A leucine on one strand of the target, just ahead of an aspartate-bearing loop, was the landmark of this site, and a nearby helix added further nonpolar side chains. The target was a class I SAM-dependent methyltransferase from a Campylobacterota bacterium, possibly a single domain of it, and the binder was a 64-residue helical minibinder. Nothing here was measured: the structures and the binding outcomes were all computed predictions.

Target sequence: MKQLEEEKIDQLLDIINLYPSVRIMHFSEGSHLLSKKISALCATHDYEYQLNCINAVCFDKAMAKYPDNKHIKIKKIDLAQPRYTIQAKSYDYLFVTAAVSDEMRPSFLKKAYGAIKNAGLILIFIPRKDLHQKHLWTELLQDANFVATNTLDLFSNYDVIISKKMHGWGG

Starting binder: SRRLREILAEAMRLLEDHIRRKGYSPEKAAGVRESARDLVEQHVGSMSREEVLARVRKYARLFR

Predicted structure:
């Protein structure tokens, strides 16, 4: 993943509502600075940070960096395996900086939907001005019952698709 | 409710100034407005007017 601007990460994380007991999940393939910023926010506010590393290198580095951090739970997940599971603890925010293959995106969003609380947010990083990826994800998000989808373009190298989980009572 | 309408009107005025200064395309402007409306509606019952407006300003900065 190309580098994200530190001051822009701070601006993005300003959207996090500082309620008691916020939970943040993150799918990462090695986004070093963003994970550091989320970890610091969670340590400051006594929040839970679930870091899902999609490869061994990301996992090993995260384990070495956060060996006794009680606010970070680190897991290795292989997104290519169709039977992978994720915790469904009603997360307030779900960040996706890891690549998800086209084939696996519908299954991924179904699992993400189950993990996010009602009105919780998913934030998906795509290459800046990649209209194909933007349209593909936007359509898949709608199919997976996410609403109010928009694209944040604050970063130099990425756009962030942000979307909200719709209430799940049969809509 | 009257409180929601008043806060929403103030938030939209702030957004329109921002949209005008930035010169967003009609499609981008519409998306910004829709998302900001959702943000106001989500928080108006649990936050002060000042807190809601501050969040609208923070949200607007996420768009170039």
């Amino acid at each position: 993943m190309k580098q994200l601007e530190e001051e822009k990460i701070d601006q993005l994380l300003d959207i996090i509502n500082l309620y008691p007991s916020v939970r943040i999940m993150h799918f990462s393939e090695g986004s070093h600075l963003l994970s550091k910023k989320i970890s610091a926010l969670c340590a400051t506010h006594d929040y839970e940070y679930q870091l899902n590393c999609i490869n061994a290198v990301c996992f090993d580095k995260a384990m070495a960096k956060y060996p006794d951090n009680k606010h970070i739970k680190i897991k290795k997940i292989d997104l290519a395996q169709p039977r992978y599971t994720i915790q469904a603890k009603s997360y307030d925010y779900l960040f996706v900086t890891a690549a998800v293959s086209d084939e696996m995106r519908p299954s991924f969003l179904k699992k993400a939907y189950g993990a996010i609380k009602n009105a919780g947010l998913i934030l998906i990083f795509i290459p800046r001005k990649d209209l194909h990826q933007k349209h593909l994800w936007t359509e898949l998000l709608q199919d997976a019952n996410f609403v109010a989808t928009n694209t944040l373009d604050l970063f130099s190298n990425y756009d962030v698709i942000i979307s909200k989980k719709m209430h799940g009572w049969g809509g | 409710s009257r409180r929601l309408r008043e806060i929403l009107a103030e938030a939209m005025r702030l957004l329109e100034d921002h949209i005008r200064r930035k010169g967003y395309s009609p499609e981008k402007a519409a998306g910004v407005r829709e998302s900001a409306r959702d943000l106001v509606e989500q928080h108006v019952g649990s936050m002060s007017r000042e807190e809601v407006l501050a969040r609208v300003r923070k949200y607007a900065r996420l768009f170039r």

That leucine was the target's L152. In the starting model, the binder's L62, on helix 3, rested against it and against Q11 and L12, while forming backbone hydrogen bonds with the target's D153 and L154. The binder's F63 and R64 continued along this stretch, and its helix 2 reached the target's N150 and D153. Each trial swapped binder residues in the parent sequence, meaning the best design up to that point, and a variant was carried forward only if it improved on it.

## Trial 1: S46Y/R61Y/F63E

The S46Y/R61Y/F63E variant was predicted to bind far less avidly than the parent sequence. It could not be placed reliably on the target. S46 had only grazed the target's Y19, but R61 had formed a salt bridge with D14, and F63 had lain against N150 and L152. Losing that charge pair and putting a carboxylate beside a leucine could both have contributed.

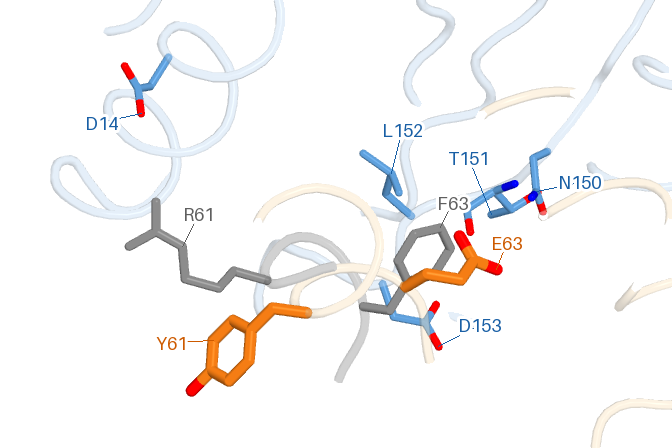
F63E and R61Y near the target's D14, N150 and L152, with old side chains gray, new ones orange and target residues blue. In every panel, a dashed line is a polar contact in that particular model; the description keeps to bonds found in a majority of the models.

## Trial 2: D38N/R55E/R64Y

Owing to D38N/R55E/R64Y, the modelled complex weakened sharply. No dependable arrangement emerged. D38 had made little contact, whereas R55 had hydrogen-bonded to the target's N17, and R64 to D153 and S156. Tyrosine removed a like-charge encounter with the target's R128, but any relief was apparently outweighed.

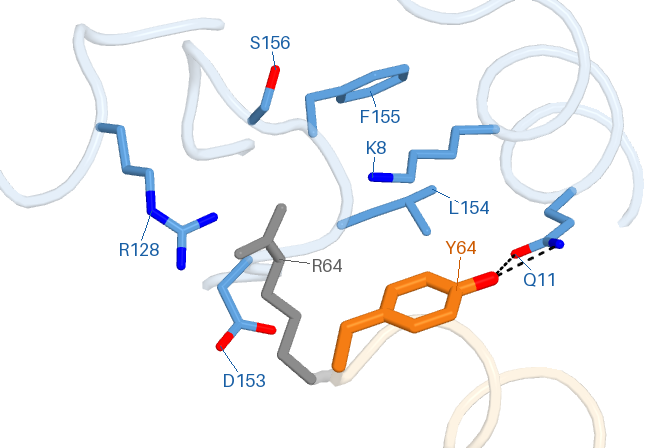
R64Y beside the target's R128, D153 and S156.

## Trial 3: R55L/Y59F

It seemed from the prediction that R55L/Y59F left affinity higher. Both swaps, on helix 3, gave up hydrogen bonds, R55 to the target's N17 and Y59 to N150. In exchange, L55 settled against the target's I15, F59 brushed I15 and L152, and the binder's L62 also reached I15. Burying this isoleucine plausibly repaid the lost polar contacts, though neither swap was tried alone. The variant became the parent sequence.

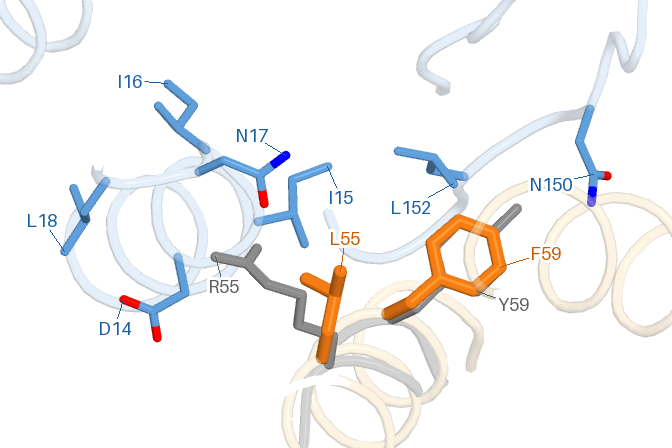
R55L and Y59F near the target's I15, N17, N150 and L152.

## Trial 4: M47L/L55F/K58Q

The M47L/L55F/K58Q variant's computed grip was much looser than before. Residue 47 moved from the target's N17 to Y19, F55 touched L18 as well as I15, and Q58 stayed against D14 without lysine's complementary charge. Further along, L62 lost its backbone hydrogen bond with the target's L154, and F63 left N150. The bulkier ring may have dislodged the binder's tail slightly.

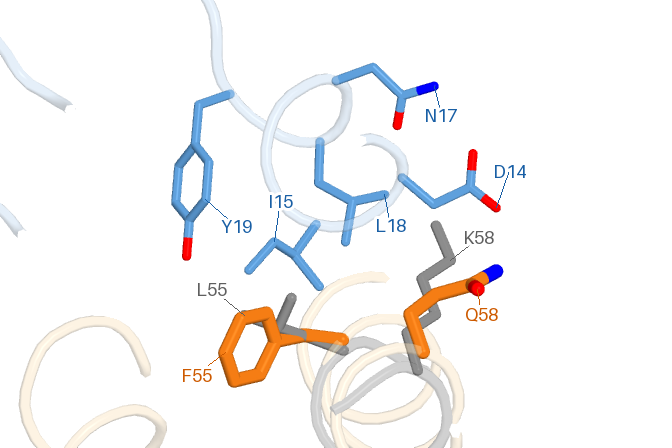
L55F and K58Q near the target's D14, I15 and L18.

## Trial 5: K58R/R61N/F63D

With K58R/R61N/F63D present, the binder's predicted hold loosened greatly. The model found no convincing placement. Arginine preserved the charge beside the target's D14, and R61 made only glancing contacts in this parent. Suspicion therefore fell on F63D, which again replaced the ring against L152 with an acid.

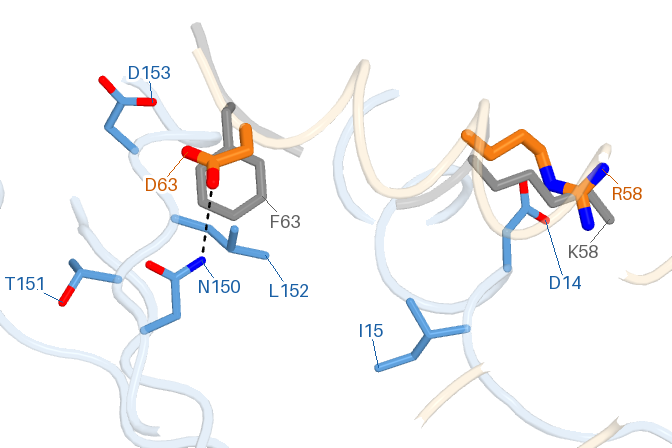
F63D and K58R near the target's D14, N150 and L152.

## Trial 6: S35H/Q42W/R64S

S35H/Q42W/R64S was expected to lower affinity substantially. The binder shifted on the target. H35 traded serine's hydrogen bond with N150 for contacts with A148 and I162, W42 left the A119 backbone for N17, and S64 bonded to the T151 backbone. The binder's K28 lost its salt bridge with D153, and L55 left I15. Larger side chains on helix 2 may have forced this rearrangement.

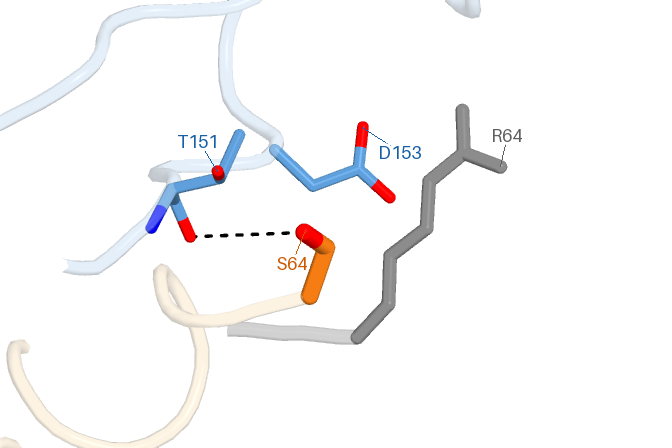
R64S beside the target's T151 and D153, with the old binder laid onto the new pose.

## Trial 7: L62N/F63Y

The L62N/F63Y variant was likely to bind far less avidly than the parent sequence. Its position on the target was unresolved. L62 had nestled among the target's Q11, L12, I15 and L152, a largely nonpolar pocket where an amide would find few partners. Tyrosine also added a hydroxyl to the ring beside L152, so the causes were not separable.

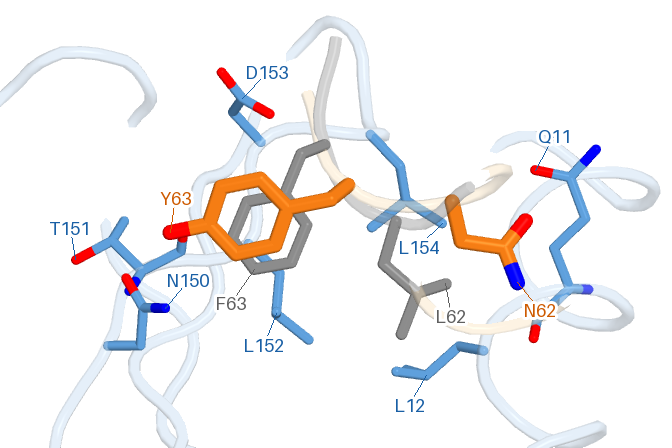
L62N and F63Y near the target's Q11, L12 and L152, with the variant laid onto the earlier pose.

## Trial 8: Y24L/L62N

Owing to Y24L/L62N, the predicted complex became much weaker. Again no binding mode could be trusted. Y24, in a binder loop, had no lasting contact with the target, which pointed to the loss of leucine from the pocket, although an effect of Y24L on the binder's fold remained possible.

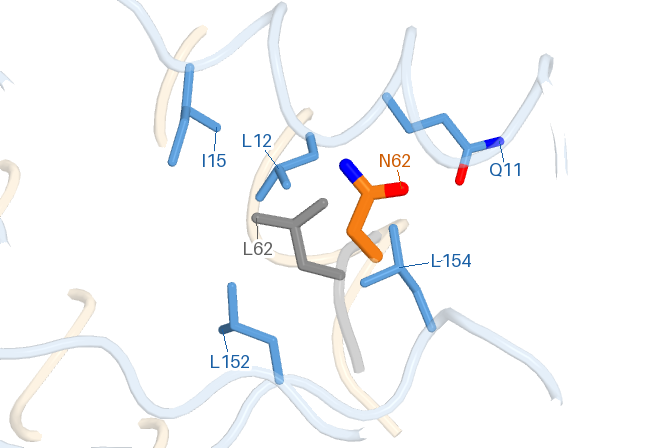
L62N among the target's L12, I15 and L152, with the variant laid onto the earlier pose.

## Trial 9: D38Q/R61V

D38Q/R61V appeared to leave computed affinity far lower. D38 had merely skimmed the target's A148 and K164, whereas Q38 lay against the first and hydrogen-bonded to the second. V61, like the arginine before it, made only marginal contact. These contacts did not explain the decline, though removing a positive charge near the target's D14 may have mattered.

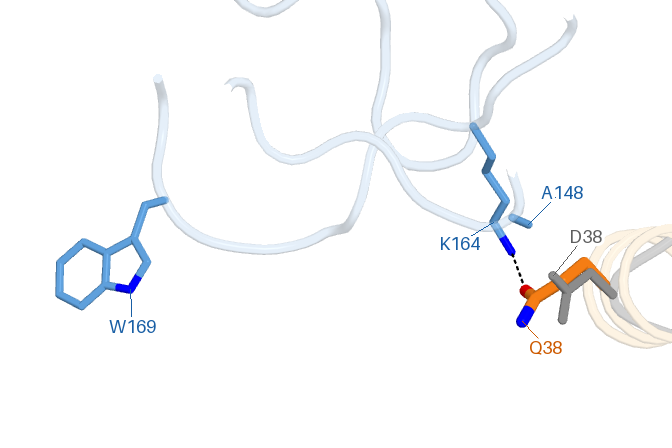
D38Q beside the target's A148 and K164.

## Trial 10: Q42M/R64S

The Q42M/R64S variant's modelled grip was considerably looser. Methionine met the target's L121 and K164 but could not keep glutamine's hydrogen bond to the A119 backbone. Serine retained the bonds to D153 but lost the one to the F155 backbone, and the binder's G31 and F63 both parted from N150. These losses seemed to outweigh escaping the repulsion from R128.

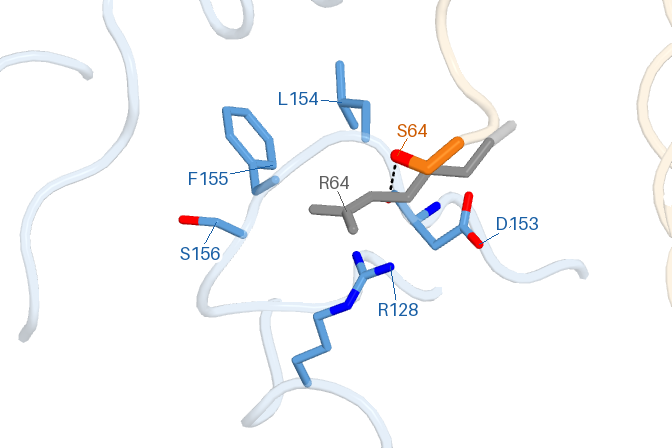
R64S near the target's R128, D153 and F155.

## Trial 11: H43Y/L62N

With H43Y/L62N in place, the expected hold slackened severely. No credible complex was obtained. H43, on helix 2, had hydrogen-bonded to the target's N17, but the result matched the earlier L62N variants, so a polar group in the pocket may have been sufficient cause.

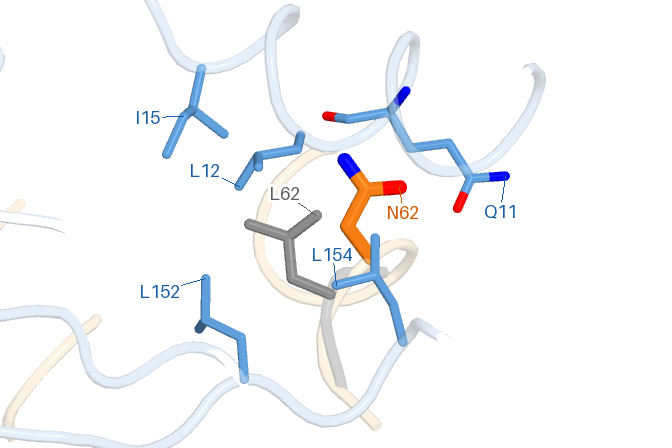
L62N facing the target's Q11, L12, I15 and L152, with the variant laid onto the earlier pose.

## Trial 12: K28N/L62F

K28N/L62F was expected to reduce affinity steeply. The variant docked in no reliable way. Asparagine could not reproduce K28's salt bridge with the target's D153, and phenylalanine, although nonpolar, may have been too large for the space between L12, I15 and L152.

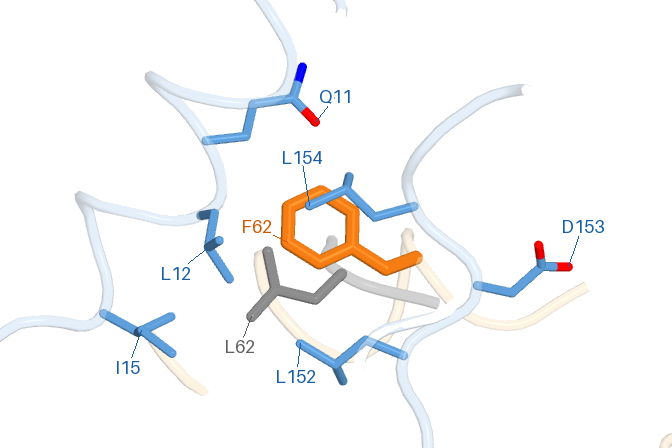
L62F among the target's L12, I15 and L152.

## Trial 13: K28R/V32G/D38N

The K28R/V32G/D38N variant was predicted to bind much less avidly than the parent sequence. Its placement was uncertain. Arginine kept the charge that had paired with the target's D153, and V32 and D38 had been peripheral, so the old contacts offered little explanation. Glycine, a poor helix former, may have destabilized helix 2.

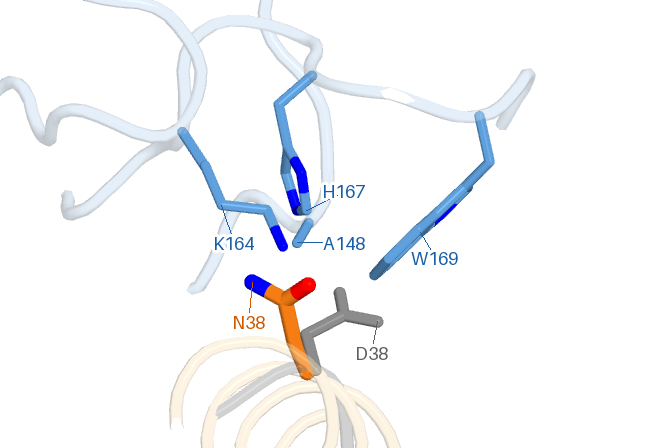
D38N near the target's A148 and K164, with the variant laid onto the earlier pose.

## Trial 14: G31Q/E34I/F59I

Owing to G31Q/E34I/F59I, the modelled complex strengthened. The new residues themselves touched little: Q31 lost glycine's backbone hydrogen bond to the target's N150, I34 grazed N150, and I59 brushed I15 but no longer L152. The gains lay elsewhere on helix 2, where D38 hydrogen-bonded to N150, Q42 met L121 and H43 met L18, while F63 left N150 and R64 lost a bond to the D153 backbone. Replacing glycine may have steadied the helix, or the smaller residue 59 may have let it settle differently. All three swaps were carried into the new parent sequence.

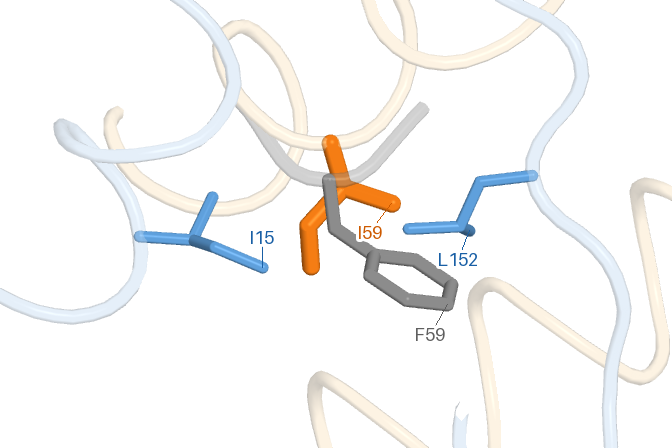
F59I near the target's I15 and L152.

## Trial 15: S35N/H43Y

S35N/H43Y seemed to leave predicted affinity much lower. N35 still touched the target's N150 but lacked serine's hydrogen bond, and Y43 turned from L18 and Y19 to L121. The binder's D38 and Q42 also lost their hydrogen bonds to N150 and A119. R61 regained its salt bridge with D14, which apparently could not offset the disturbance along helix 2.

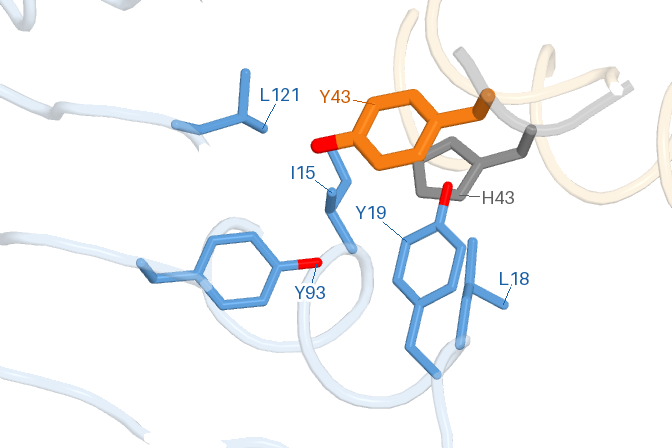
H43Y near the target's L18, Y19 and L121.

## Trial 16: D38S/K58E/L62I

The D38S/K58E/L62I variant's computed grip was far looser than before. It had no well-defined position. Serine was probably too short to keep D38's bond to the target's N150, glutamate set a negative charge beside D14, and isoleucine changed the branching of the pocket residue. Any of these could have been responsible.

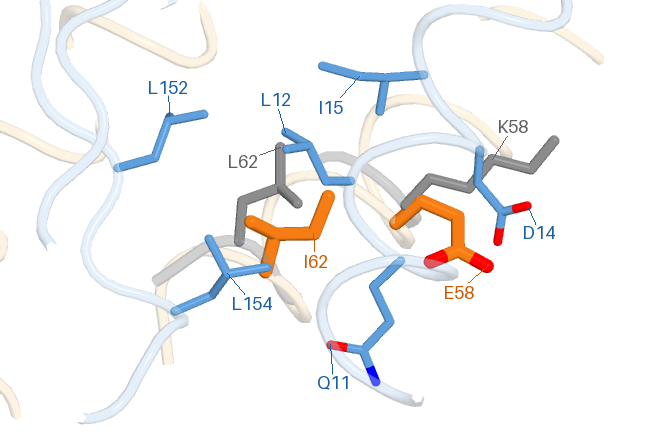
L62I and K58E near the target's D14, I15 and L152, with the variant laid onto the earlier pose.

## Trial 17: D38L/L62N

With D38L/L62N present, the predicted hold weakened markedly. No trustworthy pose was found. The pair put a nonpolar side chain where D38 had hydrogen-bonded to the target's N150, and a polar one where L62 had met L12, I15 and L152, probably mismatching both spots.

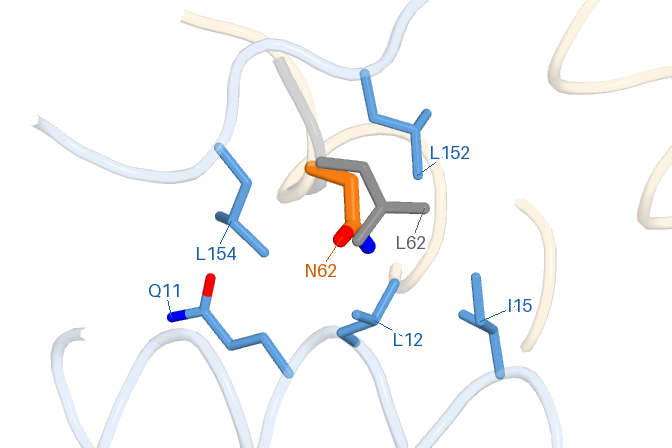
L62N beside the target's L12, I15 and L152.

## Trial 18: S35E/L62F/F63P

S35E/L62F/F63P was expected to lower affinity drastically. The complex could not be modelled with confidence. Glutamate replaced the small serine bonded to the target's N150, and phenylalanine may again have crowded the pocket. Proline removed the ring against L152 and probably constrained the backbone that paired with D153 and L154.

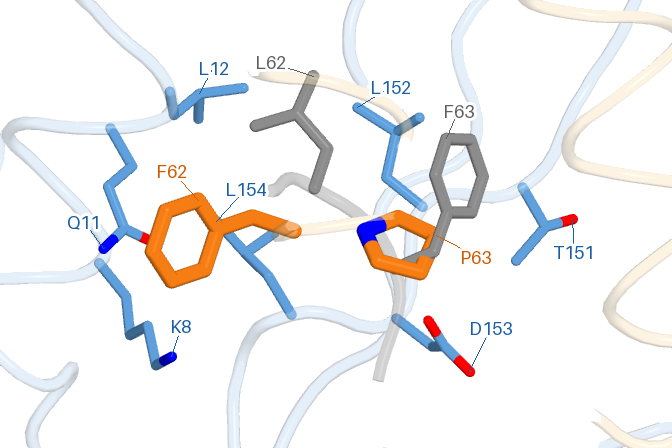
L62F and F63P near the target's L152, D153 and L154, with the variant laid onto the earlier pose.

## The resulting design

The best design was that of trial 14, which carried G31Q/E34I/R55L/Y59I relative to the start. Its interface was modelled with confidence, and it was predicted to bind far better than the starting binder.

Final binder: SRRLREILAEAMRLLEDHIRRKGYSPEKAAQVRISARDLVEQHVGSMSREEVLALVRKIARLFR

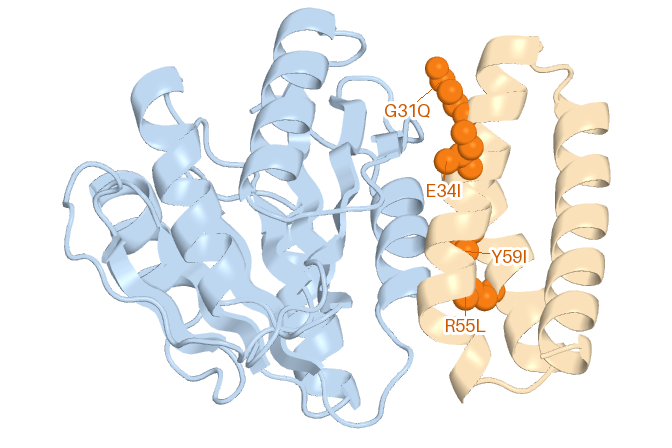
The final complex, with the target pale blue, the binder pale orange and side chains differing from the start as orange spheres.

Because swaps always came in groups, the preferences at individual positions remained inferences. The predictions favored a nonpolar core over the target's L12, I15 and L152, with leucine at binder position 62, backbone pairing to D153 and L154, phenylalanine at 63, leucine at 55 and a nonpolar residue at 59. Around it they favored K28 opposite the target's D153, K58 and R61 near D14, and R64 along the D153 loop despite the nearby R128. On helix 2, they favored S35 and D38 bonding to the target's N150, Q42 bonding to the A119 backbone, and H43 against L18 and Y19.

The predictions weighed against asparagine, phenylalanine or isoleucine at 62, acids at 55, 58 or 63, larger side chains at 35 or 43, and glycine within helix 2. They favored covering the nonpolar patch while preserving the polar contacts that held helix 2 and the tail in place.